Designing a minibinder against S-adenosylmethionine decarboxylase

An exposed β-strand offers backbone hydrogen bonds to almost any strand that lines up with it, but a binder must also suit the mix of charged and greasy side chains around it. That is the problem at this site on the S-adenosylmethionine decarboxylase proenzyme from Pseudomonadota.

Target sequence: MKGSSFLENVSSGNVQMRTQDTQPRRIDSVSDDRFLTVGTESFAGIHLLLDLWDASGLDDADLIERALRDSIKIAGASLLHIHLHHFTPSGGISGIAVLAESHISIHTWPERGYAAIDLFMCGDTHPELAVPVLKNAFGSSRAEVTNFQRGKVS

The 88-residue starting binder: GRKEKIRKIVEKAAKLAEEMFKKNPDKEEVEAILLVDDDEELFKDLNRKEFSDIVHEVLKDKYDFRVWRGEDEDGNPMYEVTIYRKKQ

In silico complex, binder last:
């Protein structure tokens, strides 16, 4: 089992530090219907819930579209359709990118500096690589991620 | 209480991150993994928001961060903080 943090392994009691760059997660195989197999686990896809706090540019539809397109590209997904709805000139934006591999959605609260994003992707994709792209695109100083395997069969 | 003990662990992670940034001048981020096994009762039922709030209180203006709540190889909760070198 390799892929460990090897640069400097600094430990102090209940804390272990690593400097290894984020790597794409392992995928052993992908079925014809795009289910994933990793070791003995098989599932439909990965769903990331991403909360960005202290973010900016959240009422800028062009910035949001660019960030979504960049995220789709780095995740290795294929864009089918993208739609953004701007609630008011100074209001938030709600958007969805429909992918061959499922979707990314976003809803923003510019007045709070907050964006709620979810990325659901099946197949040979890496939505985890989009997280730093989205955090950087909106200048967020505080990102919160939760991930789920969806459709687990075993 | 639980909050203060977790705060001290995160403070230790922040100090270690500073040392690692000095040793790795080209790295923009470091990852801190909190080892739950030693403090299982402490992390019991700790949710992502509570964890994120504690990390924010410790790191606030010094570092940007990303929190990630996952599992280790045995399915035990694993709490991670990515700490970013501040730009600008």
């Amino acid at each position: 089992m390799k892929g460990s943090s090897f640069l400097e392994n600094v430990s102090s009691g209940n804390v272990q530090m690593r400097t290894q760059d984020t790597q794409p997660r392992r995928i052993d195989s992908v079925s014809d219907d795009r289910f994933l197999t990793v070791g003995t686990e098989s599932f439909a896809g990965i769903h990331l819930l991403l909360d960005l706090w202290d973010a900016s540019g959240l009422d800028d539809a062009d910035l949001i579209e660019r960030a979504l397109r960049d995220s789709i590209k780095i995740a290795g997904a294929s864009l089918l359709h993208i739609h953004l709805h701007h609630f008011t000139p100074s209001g938030g934006i709600s958007g969805i990118a429909v992918l061959a591999e499922s979707h990314i959605s976003i809803h923003t609260w510019p007045e709070r500096g907050y964006a709620a994003i979810d990325l659901f992707m099946c197949g040979d994709t890496h939505p985890e690589l989009a997280v730093p792209v989205l955090k950087n695109a909106f200048g967020s100083s505080r990102a919160e991620v939760t991930n789920f395997q969806r459709g687990k069969v075993s | 209480g639980r909050k203060e003990k977790i705060r001290k662990i995160v403070e230790k992670a922040a100090k270690l991150a500073e040392e690692m940034f000095k040793k790795n001048p080209d790295k923009e981020e470091v990852e801190a993994i909190l080892l739950v096994d030693d403090d299982e009762e402490l992390f019991k039922d700790l949710n992502r928001k509570e964890f994120s709030d504690i990390v924010h209180e410790v790191l606030k203006d010094k570092y940007d961060f990303r929190v990630w709540r996952g599992e280790d190889e045995d399915g035990n909760p694993m709490y991670e903080v990515t700490i970013y070198r501040k730009k600008q």

All structures here are computed, and each effect on binding is a prediction rather than a measurement.

The binder's second strand pairs with target residues S141 to V145, while its first strand and first helix meet the target's N-terminal stretch around N14 to R18. Each mutant is made from the current lead, initially the starting binder. Edits always name binder residues.

1. D53→L/V67→A. D53, in the second helix, forms a salt bridge with target R142, and V67, in the second strand, pairs with the target backbone and touches E144. The mutant is predicted to be damaging and is dropped. It has no reliable modelled pose, so the lost charge and smaller side chain are only possible causes.

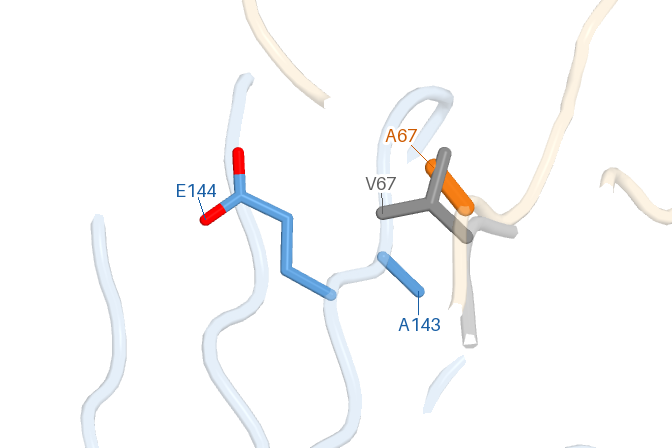
V67→A laid onto the earlier design's pose near target A143 and E144, with the old side chain gray, the new one orange and target residues blue. Only one of the repeated predictions is pictured each time, with dashes for its possible hydrogen bonds; some don't hold up in repeat predictions, and the text doesn't count them.

2. Y84→E. This third-strand tyrosine rests against target K135. Predicted affinity is much higher, and the mutant becomes the current lead. Glutamate keeps the contact and adds a salt bridge to the lysine, the likely source of the gain. Binder R69 also extends the strand pairing to target N147.

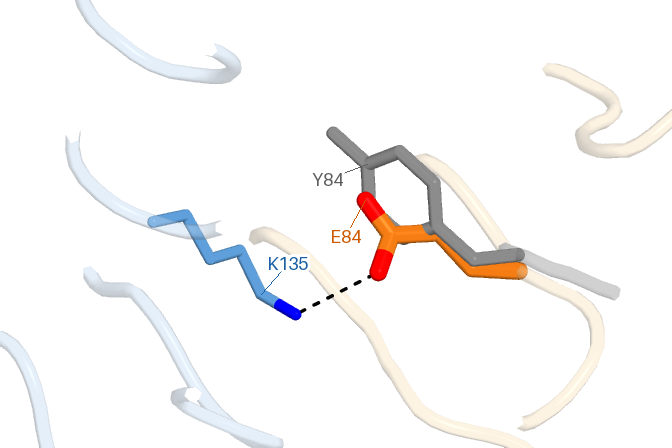
Y84→E beside target K135.

3. K27→L. In the current lead, this loop lysine only grazes target T19. The edit is predicted to be tolerated, with no clear gain, and is not kept. Leucine sits more fully against T19, but that extra contact apparently counts for little.

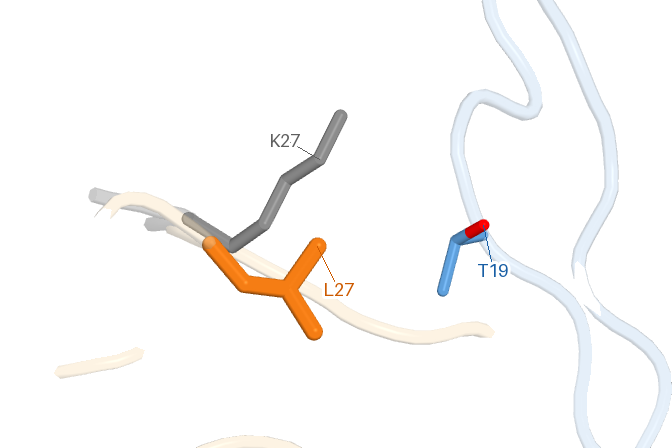
K27→L beside target T19.

4. L16→V/F65→K. L16, in the first helix, touches target V15 and M17, while F65 pairs with the target strand and lies against R142. Together the edits are predicted to destabilize the complex, so the current lead stands. Valine no longer reaches V15, and lysine keeps the backbone bonds but puts a positive charge beside R142. Either could be costly.

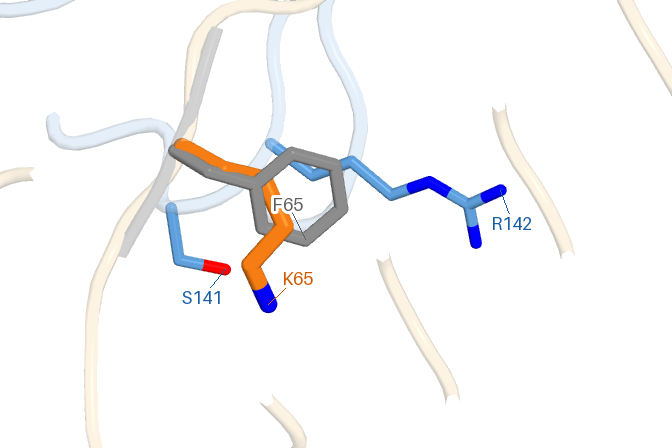
F65→K with target S141 and R142.

5. I9→L. I9, in the first helix, contacts target N14. Predicted affinity is essentially unchanged, and isoleucine stays. Leucine reaches target V15 as well as N14, yet the two similar hydrophobic side chains seem to serve equally well.

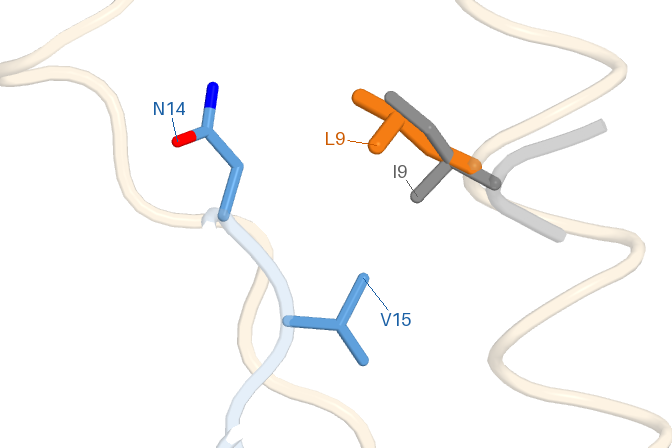
I9→L with target N14 and V15.

6. K12→R/R48→L. K12, in the first helix, hydrogen-bonds to the backbone of target S12 and touches V15. R48, in the second, forms salt bridges with target D51 and E144 and a hydrogen bond with T146. The pair is predicted to be severely damaging and is discarded. No dependable pose emerges to explain why, and this mutant cannot tell us which edit is responsible.

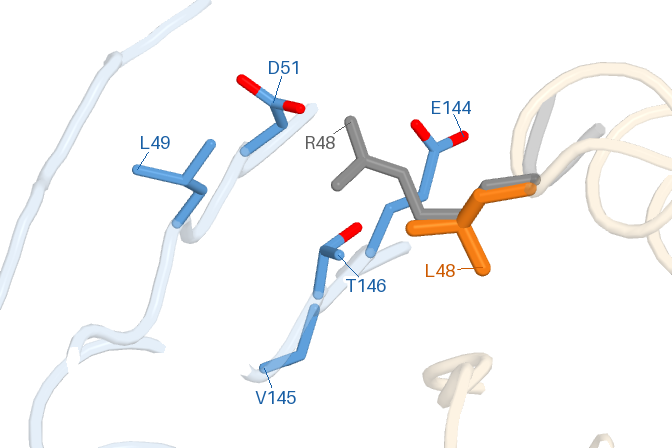
R48→L laid onto the earlier design's pose, near target D51, E144 and T146.

7. D37→N/R66→N. Loop residue D37 has no lasting target contact, whereas R66, in the second strand, lies against target K135 and A143. Predicted affinity is much lower, and neither edit is kept. N66 retains both neighbors and hydrogen-bonds to K135, but binder E84 loses its close packing with that lysine. A short polar side chain may suit this partly hydrophobic spot poorly, though D37→N could contribute.

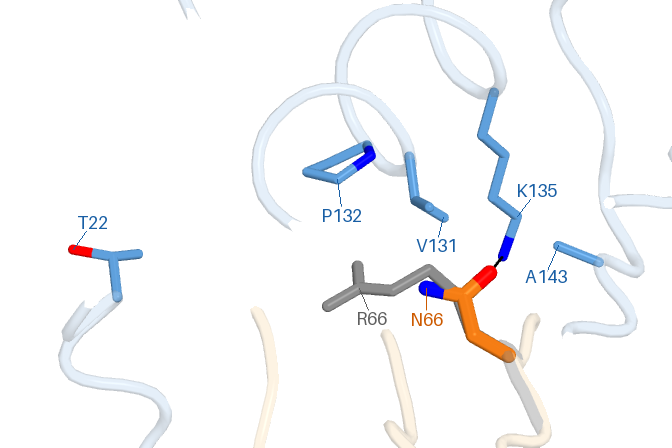
R66→N among target V131, P132, K135 and A143.

8. F65→L/W68→M. Both aromatics belong to the second strand, with F65 against target R142 and W68 against target L48, E128, V131 and V145. Replacing them is predicted to destabilize the complex greatly, so both stay. The mutant cannot be placed with confidence. Plausibly, the smaller side chains fail to cover the surface that one or both rings occupied.

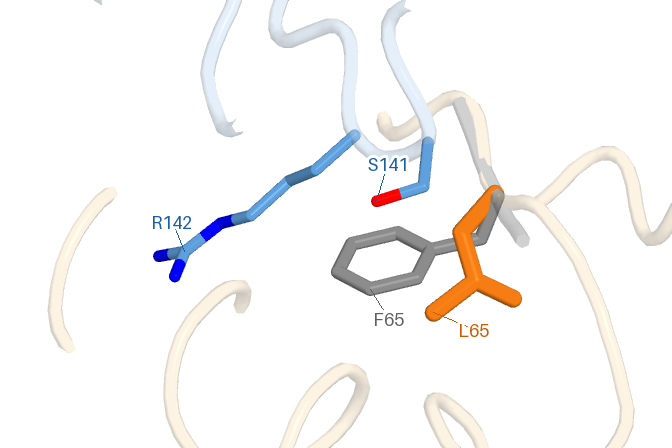
F65→L with target S141 and R142.

9. I33→T/H56→D/D64→Y. First-strand I33 pairs with target Q16 and touches R18, second-helix H56 touches target R142, and second-strand D64 meets target S141. This combination is predicted to be highly damaging and is set aside. D56 gains a salt bridge to R142 and Y64 still meets S141, but T33 keeps only its backbone pairing, and binder E84 loses packing with target K135. Those losses may outweigh the new charge pair.

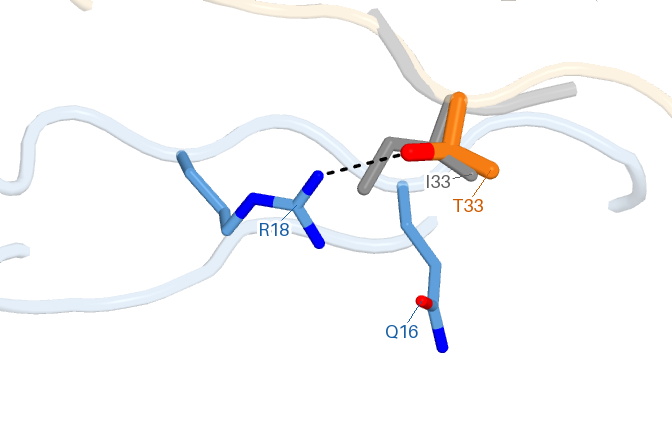
I33→T with target Q16 and R18.

10. L34→N/R66→W/R69→Y. First-strand L34 brushes target N14 and V15, R66 contacts target K135 and A143, and R69 pairs with target V145 and N147. Predicted affinity is lower, leaving the current lead in place. N34 pairs with target Q16, W66 trades K135 for target V131 and P132, and Y69 adds contact with target E144. However, binder E31 loses its backbone pairing with target R18, so a looser hold on the N-terminal stretch may be to blame.

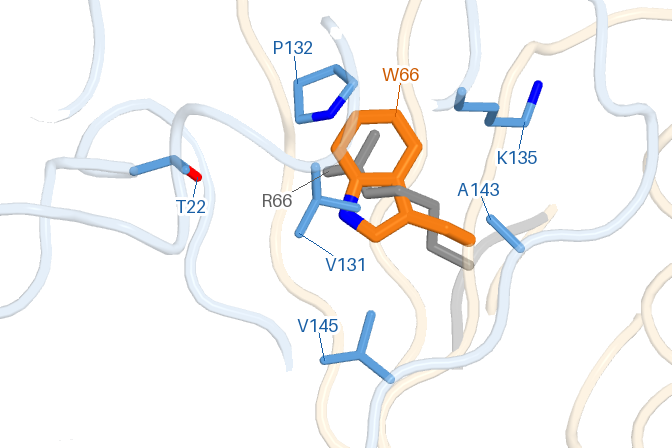
R66→W among target V131, P132, K135 and A143.

11. L16→M/D53→L/F65→Y. L16 touches target V15 and M17, while D53 and F65 meet target R142 through a salt bridge and packing, respectively. The mutant is predicted to destabilize the complex strongly and is rejected. Methionine reaches further, to target V10 through S12, and tyrosine preserves the contacts of F65. L53 leaves the interface, though, and binder S52 loses its hydrogen bond to R142. Depriving that arginine of polar partners is a likely cost.

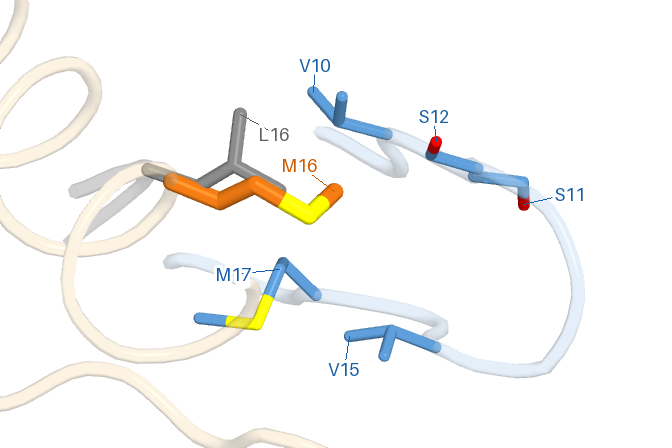
L16→M with target V10, S11, S12, V15 and M17.

12. D61→G/R66→I. D61 sits in a loop without a steady target partner, and R66 lies against target K135 and A143. The pair is predicted to be highly advantageous and becomes the current lead. G61 still has no partner, but I66 adds target V131, and binder D64 gains a salt bridge to K135. A compact, strand-favoring hydrophobe probably fits here while removing positive charge near the lysine, though the glycine may also help by easing the loop.

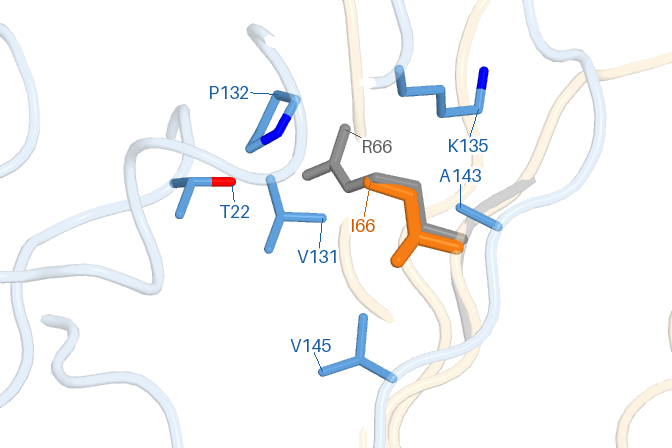
R66→I among target V131, P132, K135 and A143.

13. I9→L/F65→T. I9 touches target N14, and F65 lies along target R142. Predicted affinity is lower, so neither edit carries forward. L9 shifts to target V15, while T65 keeps the strand pairing but loses R142. Since I9→L alone is tolerated in mutant 5, the missing ring is the likelier cause.

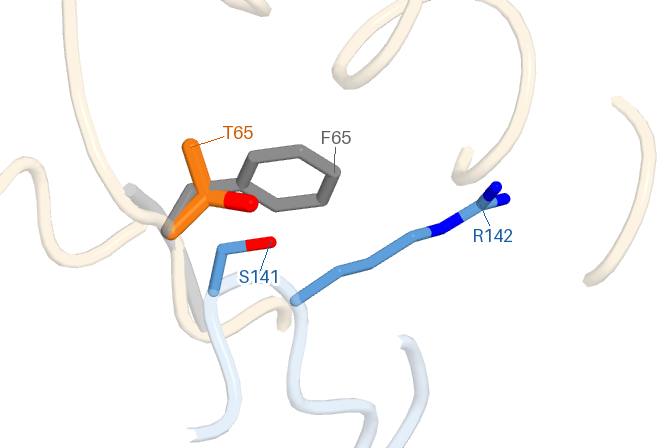
F65→T with target S141 and R142.

14. E29→S/V36→S/R48→L. First-strand E29 sits against the like-charged target D21, loop residue V36 skims target N14, and R48 bonds to target D51, E144 and T146. The edits are predicted to stabilize the complex, and all three enter the current lead. S29 withdraws from D21, S36 changes little, and L48 rests against target E144 and V145. Relieved repulsion and hydrophobic contact may together repay the lost salt bridges. The result also casts suspicion on K12→R in mutant 6, although the backgrounds differ.

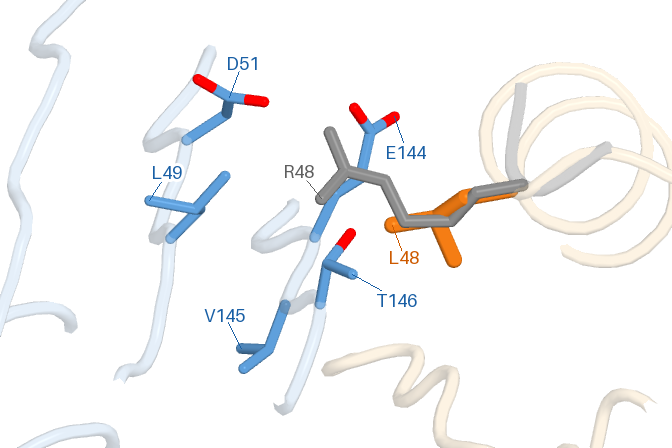
R48→L near target D51, E144, V145 and T146.

15. R69→Q. This second-strand arginine pairs through its backbone with target V145 and N147. The edit is predicted to be neutral and is not adopted. Glutamine makes the same bonds, presumably because they depend little on the side chain.

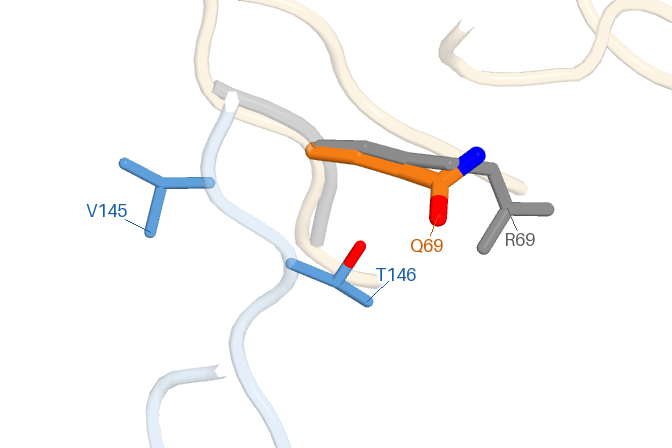
R69→Q with target V145 and T146.

The best design overall carries E29→S/V36→S/R48→L/D61→G/R66→I/Y84→E, with a confidently modelled interface and much higher predicted affinity than the start.

Its sequence: GRKEKIRKIVEKAAKLAEEMFKKNPDKESVEAILLSDDDEELFKDLNLKEFSDIVHEVLKGKYDFIVWRGEDEDGNPMYEVTIERKKQ

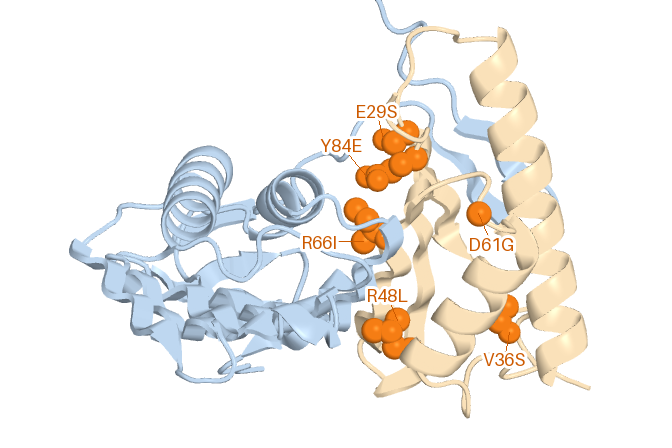
The final complex, with the target pale blue, the binder pale orange and side chains that differ from the start as orange spheres.

The predictions favor a binder that pairs backbones with two target segments: binder E31, I33 and L35 along target N14 to R18, and binder F65, V67 and R69 along target S141 to N147. Around target K135, they favor acidic binder residues at 84 and 64 and a compact hydrophobe at 66, with Y84→E the only gain traced to a single edit. Target R142 appears best served by binder F65 alongside the polar S52 and acidic D53. Binder K12, L16, I33 and W68 seem worth keeping, although that evidence comes from combined edits, while position 48 can take leucine in a suitable background.

The predictions argue against stripping the second strand of its aromatics, leaving target R142 without an acidic partner, or placing like charges face to face. They also caution against adding contacts for their own sake, since several mutants touch new target residues with no rise in predicted affinity.